Researcher: The target is LptA, a periplasmic lipopolysaccharide transport protein from an alphaproteobacterium: MGLRLCRLLLFVLFTTYQGAWAQNAAPGLGAQHDSSQPIEITADTLDVSQTDQTALFSGKVVATQGDMRLGSDNLRVHYRNEEAEAEKAAISRLDAIGNVTVSSPTEMAQGEWGVYDVDSGQITLGGNVVLTRGENVLRGEQLVIDLESGQSRITSKKDGGGRVKGLFVPSKKQTR

The starting binder is an antibody Fv: VH: EVQLVESGGVLVKPGGSLKLSCAASGFSFRIDSMSWVRQTPEKRLEWVATIDPNGDKKYYTDDVKGRFTVSRDNARNNLFLQMSHLRSEDTGIYYCSRQFYVSGFDFWGRGTTLTVSS VL: DIQMTQSPTSLSVSVGETVTITCRISENVKGLLAWYQQKEGKSPQLLVYAAGNLADGVPSRFSGSGSGTQYSLKINSLQSEDFGNYYCQHNSNYPTTFGGGTKVEIK

Structure prediction before any mutation:
């Protein structure tokens, strides 16, 4: 059911530190995300609520769509109503709890909870968020990934104790 | 269709006791946390109690600890709130609600009204 | 308990206007903030959860945003069925608490 045209172009935007390059519109290899691809889910248990149009996957949950992988302790899947348009995907939303990871071949994001809104092509992670690319690490409170543009935004609260923190590991090969 | 139907709210004198019930249908009641939320006459919303799917963990707002007990019957899809030592500030509309950590209180019943008055 | 401060407490607006309601919170709730709508004589209904995610069946004129300790609900091009009370609520830990509410009424 349905075709979703989503392309993953991942830019990392640093809200409090702007030393990174401005923007990279060029996708990496295999960067385009095709949301029309099937979503395969594995877990220890499954509970289905047909009248609520939801399913709860529990225990070491892994969901895959193309090159994108989402992991969690629990995943609630929202199915589309039978009256939905034929061109929309059968799954409208994934709500993830516990040890949440979202990964591609080049990047991994971690948080305590996550939402993949399939219709809008947006992934949100929250709760001690860590975004990793190679040896580089960014930390914040929330991460929003726009799968169509490939842009990401990691944020922290404006005041109080939280700030976005980045660790960038210089190349060691040049000194050895 | 998801339904939550509360019952048992009445006029009670201070110091009295009462048990509220909530009948659930249209979802897998046994796998969801369930909550009681009340609305005061001033229209404030106050969380009262939550019980996990197995009934092993129960959480209460401080005002009701030692006076209220939340319980559930998963075989019959019922949620209960046993109340004792009722006070005038317990007056309000009591809602039964389904709770999921990420989405909060995603479905609410119609409410049952408790009045605690001399 | 986590303190939740909504502003404004009331709004008088016309159909078609854009409304913004804010919720300030005494502690970081990690984005686990929800918005509810309650129409007169009805129970509350979930509009937005996890800061910016619309609940099923909620029109796209509603949007949520924010992180940490400050969150907002926006209603673009307000419709006649949008009048009522709005509440924020956090789910980051027990006790879970609600904001004081915002009444949105016709001018």
């Amino acid at each position: 059911m349905g075709l979703r045209l989503c392309r993953l172009l991942l830019f990392v935007l640093f809200t409090t530190y702007q030393g990174a390059w401005a923007q990279n519109a060029a996708p990496g290899l295999g960067a385009q995300h095709d949301s029309s691809q099937p979503i395969e889910i594995t877990a220890d248990t499954l509970d289905v609520s047909q009248t609520d149009q939801t399913a709860l996957f529990s225990g070491k949950v892994v969901a895959t769509q193309g090159d994108m992988r989402l992991g969690s302790d629990n995943l609630r899947v929202h199915y589309r109503n039978e009256e939905a348009e034929a061109e929309k995907a059968a799954i409208s939303r994934l709500d993830a709890i516990g040890n949440v990871t979202v990964s591609s071949p080049t990047e991994m994001a971690q948080g305590e909870w996550g939402v993949y809104d399939v219709d809008s092509g947006q992934i949100t992670l929250g709760g001690n968020v860590v975004l990793t690319r190679g040896e580089n690490v960014l930390r914040g409170e929330q991460l929003v990934i726009d799968l169509e543009s490939g842009q990401s935004r990691i944020t922290s609260k404006k005041d109080g104790g939280g700030r976005v923190k980045g660790l960038f590991v210089p190349s060691k090969k040049q000194t050895r | 269709e998801v339904q939550l139907v509360e019952s048992g709210g009445v006029l009670v004198k201070p110091g009295g006791s009462l048990k509220l019930s909530c009948a659930a249908s249209g979802f897998s009641f046994r796998i969801d946390s369930m909550s009681w939320v009340r609305q005061t006459p001033e229209k404030r919303l106050e969380w009262v109690a939550t019980i996990d799917p197995n009934g092993d963990k129960k959480y209460y707002t401080d005002d009701v600890k030692g006076r209220f007990t939340v319980s559930r019957d998963n075989a019959r899809n019922n949620l209960f709130l046993q109340m004792s030592h009722l006070r005038s500030e317990d007056t309000g509309i009591y809602y039964c609600s389904r709770q999921f950590y990420v989405s909060g209180f995603d479905f609410w019943g119609r409410g049952t009204t408790l009045t605690v008055s001399s | 308990d986590i303190q939740m401060t909504q502003s404004p407490t009331s709004l008088s607006v016309s159909v078609g206007e854009t409304v913004t309601i804010t919720c300030r919170i005494s502690e970081n709730v990690k984005g686990l903030l929800a918005w509810y709508q309650q129409k007169e004589g009805k129970s509350p209904q979930l509009l937005v959860y996890a800061a910016g995610n619309l609940a099923d069946g909620v029109p796209s004129r509603f949007s949520g945003s924010g992180s940490g300790t400050q969150y907002s609900l926006k209603i673009n091009s307000l419709q006649s069925e949008d009048f009522g009370n709005y509440y924020c609520q956090h789910n980051s830990n027990y006790p879970t608490t609600f904001g004081g509410g915002t009444k949105v009424e016709i001018k």

Where does it sit?

Modeller: All structures and binding outcomes here are computed, not measured. Numbering is sequential along each chain; H: and L: mark the antibody's heavy and light chains, and unprefixed residues are the target's.

The site is mostly strands. The heavy chain forms salt bridges with Asp47, Asp52 and Arg76 and covers Ile97. The light chain surrounds Trp113 and reaches Arg93, Asp95, Glu112, Val115 and Glu141. Each variant is compared with the template, the best design so far.

Researcher: What does H:S28I/H:F100Y/L:Y49R/L:D56V do?

Modeller: It is predicted to diminish binding greatly, and yields no reliable complex. In the template, H:Ser28 grazes Val48 and Ser49, H:Phe100 lies against Arg76 and Ile97, L:Tyr49 hydrogen-bonds to Arg93 and Asp95, and L:Asp56 pairs with Arg93. Removing an acid and adding a base near Arg93 could be costly, but no single substitution can be blamed.

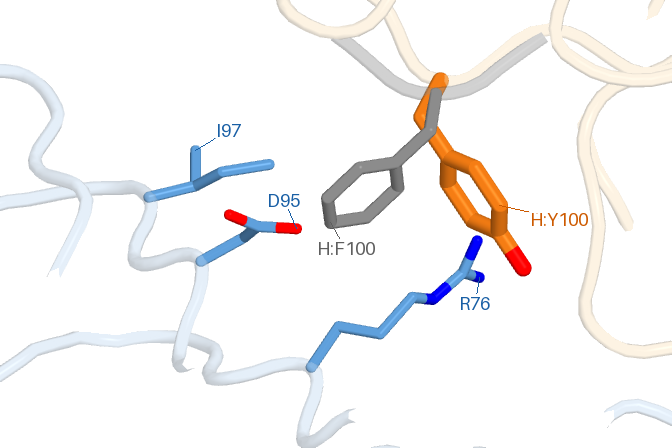
H:F100Y near Arg76, Asp95 and Ile97, overlaid on the template's pose, with the old side chain gray, the new one orange and target residues blue. Here and below, any dashes link polar atoms that lie close in one sampled model; the text counts only contacts that most of the models share.

Researcher: And L:N53L, in CDR-L2?

Modeller: Predicted binding diminishes. Leucine rests on Val115 just as asparagine does, while H:Phe100 loses its contact with Ile97. A hydrophobic side chain would seem to suit valine, so the local contacts don't explain the decline.

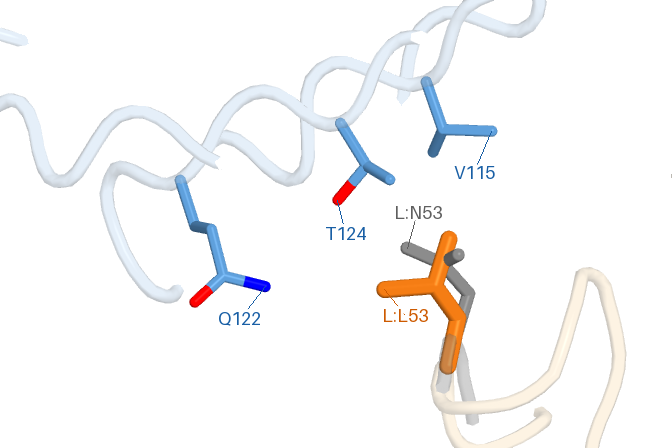
L:N53L beside Val115, Gln122 and Thr124.

Researcher: What about H:F27K, in CDR-H1?

Modeller: This is predicted to diminish binding sharply. The phenylalanine only brushes Ser49, Thr51 and Asp52, yet with lysine no dependable pose emerges. A hydrophobic residue here often supports the loop's fold, a job that a charged one may do poorly.

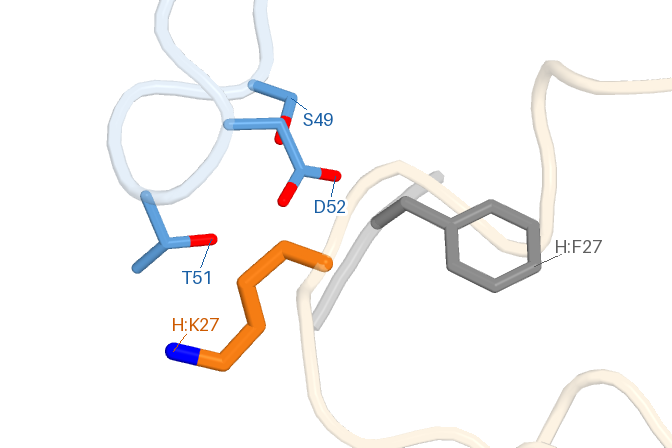
H:F27K with Ser49, Thr51 and Asp52.

Researcher: How does H:I31K fare, in the same loop?

Modeller: It is expected to diminish binding. Isoleucine packs against Asp47 and Leu56. Lysine makes a salt bridge with Asp47 but gives up Leu56, and neighbouring H:Asp32 loses its bridge to Arg76. The new charge pair apparently fails to repay those losses.

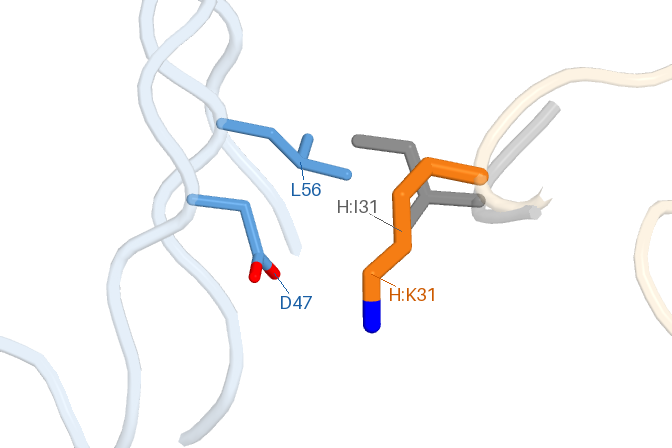
H:I31K next to Asp47 and Leu56.

Researcher: And H:G26K?

Modeller: Predicted binding is essentially unchanged. The glycine's backbone hydrogen bond to Thr51 survives, and lysine adds some packing on that residue, to no evident benefit.

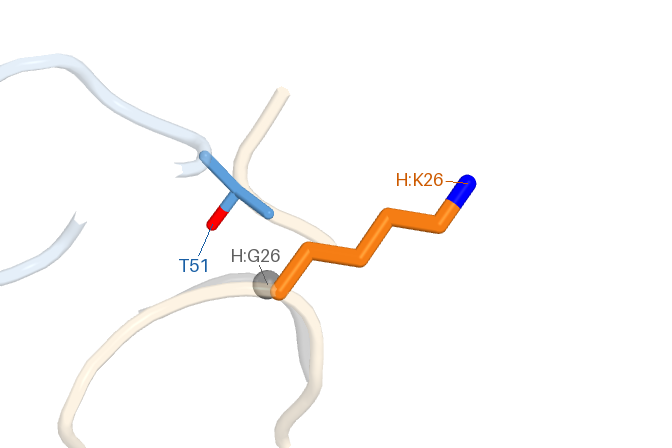
H:G26K beside Thr51.

Researcher: What about H:G26Q?

Modeller: Again, predicted binding holds level, and the template stays. Glutamine keeps the backbone bond and leans on Thr51, while H:Phe100 picks up Asp95. Since the bond uses the backbone, the side chain probably matters little.

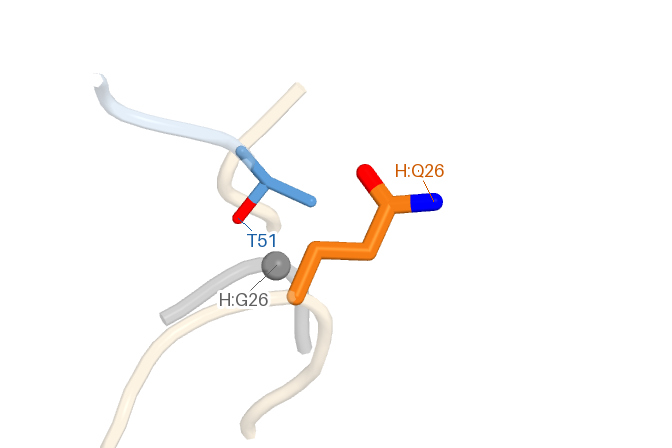
H:G26Q beside Thr51.

Researcher: What happens with L:Y49H, in the framework?

Modeller: Binding is predicted to diminish drastically, with no trustworthy pose. Tyrosine hydrogen-bonds to Arg93 and Asp95 and packs against both, as well as Val115. Histidine is also aromatic and polar, but is shorter and may not span that patch.

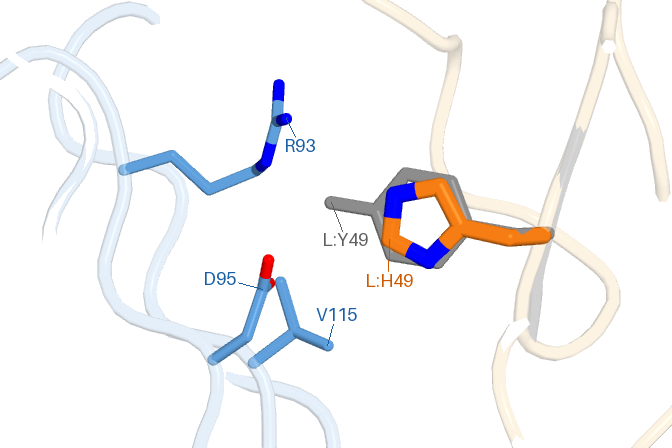
L:Y49H overlaid on the template's pose, with Arg93, Asp95 and Val115.

Researcher: And H:F100R, in CDR-H3?

Modeller: That is predicted to boost binding, and it becomes the template. Phenylalanine lies on Arg76 and Ile97; arginine leaves Ile97, stays against Arg76 despite their shared charge, and forms a salt bridge with Asp52. Elsewhere, H:Phe27 packs on Asp52, H:Ser103 hydrogen-bonds to Arg93, and H:Arg98 no longer sits close to Arg76. Reaching the acid with a long, basic side chain plausibly contributes to the gain.

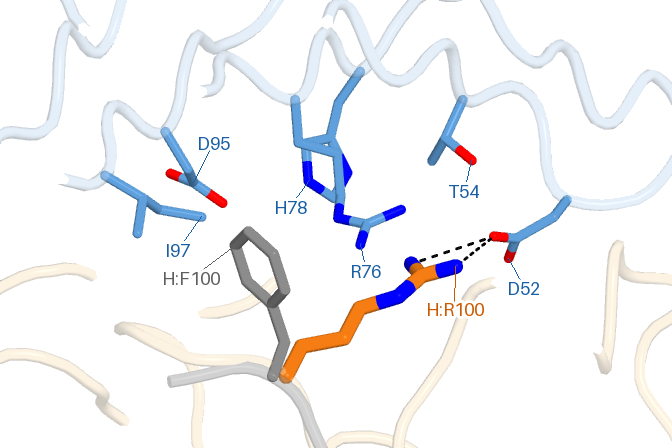
H:F100R among Asp52, Thr54, Arg76, His78, Asp95 and Ile97.

Researcher: What does L:G31E do in CDR-L1?

Modeller: It is predicted to diminish binding severely. Glycine makes only glancing contact with Trp113 and Glu141. Glutamate presses on both, putting two negative charges together, and L:Lys30 loses its contact with Gly127. Repulsion and crowding are both likely causes.

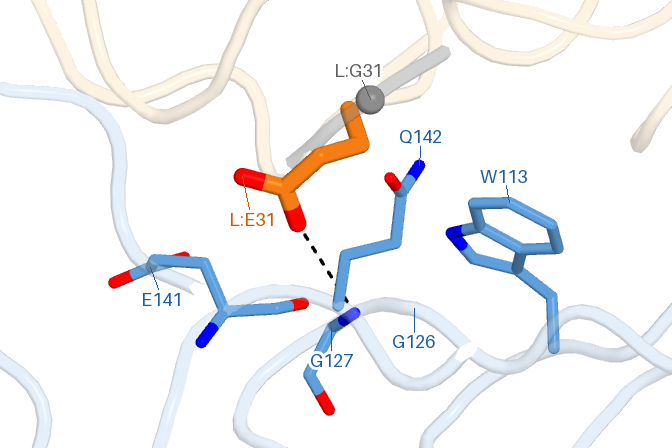
L:G31E with Trp113, Gly126, Gly127, Glu141 and Gln142.

Researcher: And H:I31K/H:Y101M/L:K30Y/L:G31L?

Modeller: The set is predicted to diminish binding greatly, leaving no credible complex. It replaces H:Ile31, which meets Asp47 and Leu56, and H:Tyr101, which covers Ile97. It also removes the charge that pairs L:Lys30 with Glu112 and adds bulk at L:Gly31, beside Trp113. Any of these could contribute.

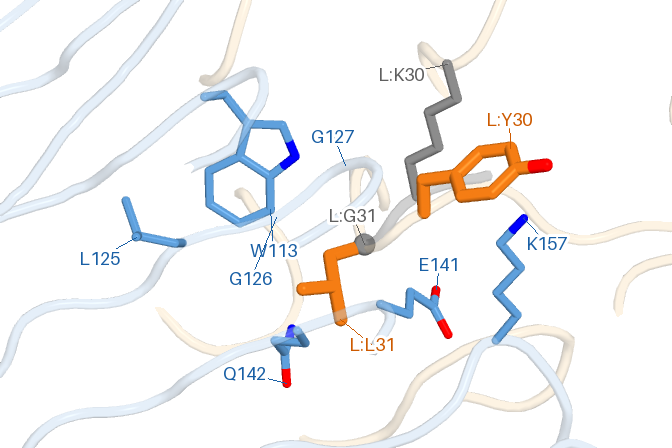
L:K30Y/L:G31L overlaid on the template's pose, near Trp113, Gly127, Glu141 and Lys157.

Researcher: What about H:P53L/L:G52L/L:N53L/L:P95S?

Modeller: Together they are predicted to boost binding, and all four enter the template. L:Leu52 packs against Gln142, where glycine has no steady contact, and L:Leu53 keeps the contact with Val115. Positions H:53 and L:95 make no lasting target contact before or after. H:Ser28 gains a backbone hydrogen bond to Ser49, while H:Ser103 loses Arg93 and L:Tyr49 loses Val115.

The added packing on Gln142 is a plausible help, but nothing isolates it. L:N53L alone diminishes predicted binding in the starting design, so here it either depends on context or is offset by the others.

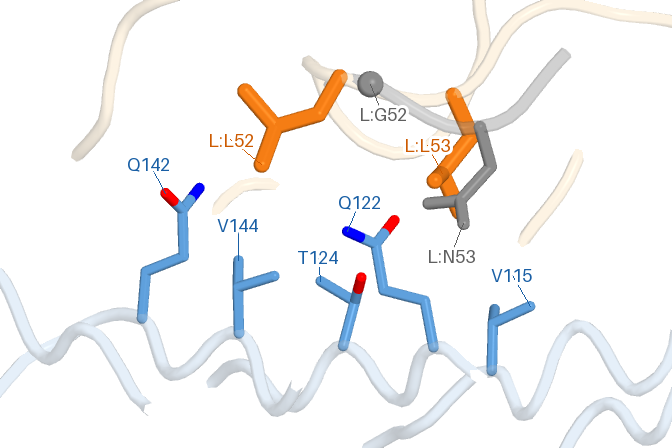
L:G52L/L:N53L with Val115, Gln122, Thr124, Gln142 and Val144.

Researcher: How does H:F27L fare?

Modeller: A boost in binding is predicted, making this the template. Phenylalanine by now packs on Asp52, whereas leucine only skims it and Thr51. H:Gly26 loses its backbone hydrogen bonds to Thr51 and Asp52, and H:Ser28 its bond to Ser49. In exchange, the H:Ile31 backbone bonds to Arg76 and L:Thr69 bonds to Asp159, although H:Asp32 comes near the like-charged Asp52. Unlike lysine, leucine keeps the position hydrophobic, and its smaller size may let the loop settle differently.

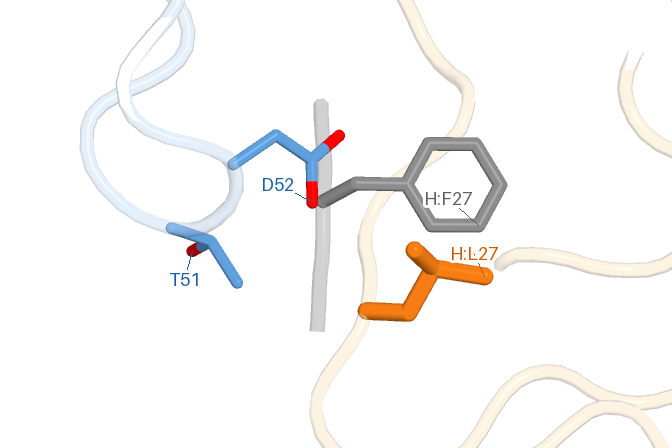
H:F27L near Thr51 and Asp52, with the previous binder overlaid on the new pose.

Researcher: And L:L53F?

Modeller: Predicted binding diminishes steeply. Phenylalanine keeps leucine's contact with Val115 and adds Thr124, but L:Leu52 comes off Gln142 and H:Val102 off Trp113. The larger ring may prop the surfaces apart.

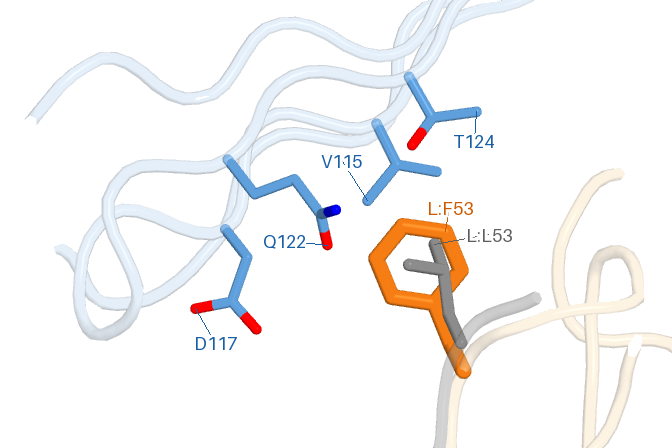
L:L53F with Val115, Asp117, Gln122 and Thr124.

Researcher: What about H:S28T?

Modeller: It is predicted to diminish binding. Serine's backbone bonds to Asp52; threonine instead packs against Ser49 and hydrogen-bonds to it through both backbone and side chain. H:Gly26 regains Thr51, but H:Ile31 loses its bond to Arg76. The loop seems to slip back toward its earlier arrangement, which the extra local contacts do not make up for.

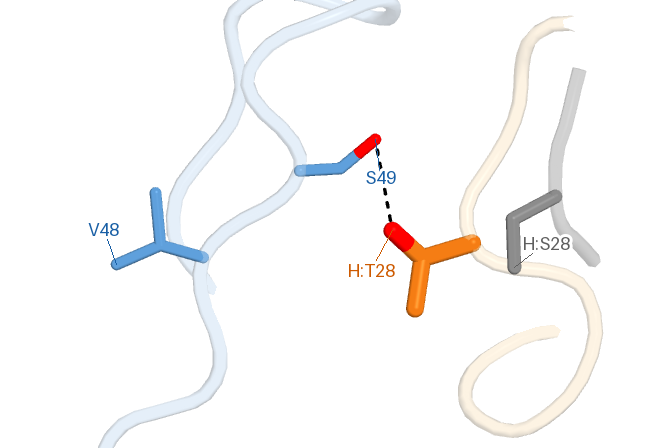
H:S28T near Val48 and Ser49, with the previous binder overlaid on the new pose.

Researcher: Which design comes out best overall?

Modeller: The one carrying H:F27L/H:P53L/H:F100R/L:G52L/L:N53L/L:P95S. It has a confidently modelled interface and is predicted to bind far better than the start: VH: EVQLVESGGVLVKPGGSLKLSCAASGLSFRIDSMSWVRQTPEKRLEWVATIDLNGDKKYYTDDVKGRFTVSRDNARNNLFLQMSHLRSEDTGIYYCSRQRYVSGFDFWGRGTTLTVSS VL: DIQMTQSPTSLSVSVGETVTITCRISENVKGLLAWYQQKEGKSPQLLVYAALLLADGVPSRFSGSGSGTQYSLKINSLQSEDFGNYYCQHNSNYSTTFGGGTKVEIK

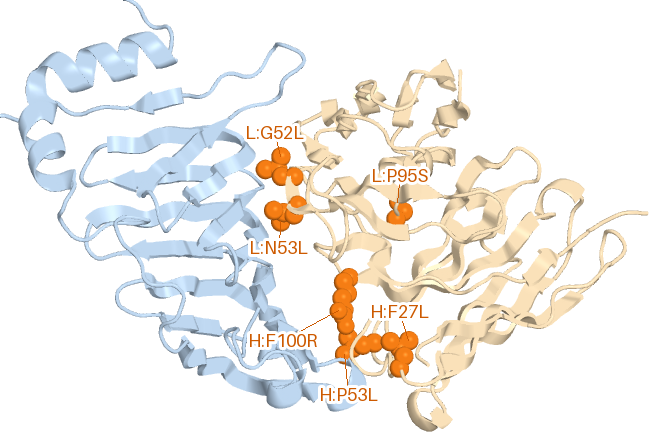
The whole final complex, with the target pale blue, the binder pale orange and side chains that differ from the start as orange spheres.

Researcher: So what does this target want from a binder?

Modeller: The predictions favor hydrophobic cover on its strands: H:Val102, L:Leu32 and L:Ala50 on Trp113, H:Tyr101 on Ile97, and H:Ile31 beside Asp47. Leucines at L:52 and L:53 meet Gln142 and Val115, though their support comes only as part of a group. Polar partners complete the interface, with L:Tyr49 and H:Ser103 at Arg93, H:Asp32 at Arg76, L:Lys30 at Glu112, L:Asn28 at Glu141 and L:Thr69 at Asp159.

They also favor leucine at H:27, serine at H:28 and arginine at H:100. That arginine still lies against Arg76 in the final model, but its bridge to Asp52 does not persist, so the reason for its benefit is uncertain. Position H:26 tolerates long polar side chains in the starting design.

They argue against lysine at H:27 or H:31, histidine at L:49, phenylalanine at L:53, and an acid at L:31, where glycine is the safest choice. A new local contact is a poor bargain when it costs contacts elsewhere.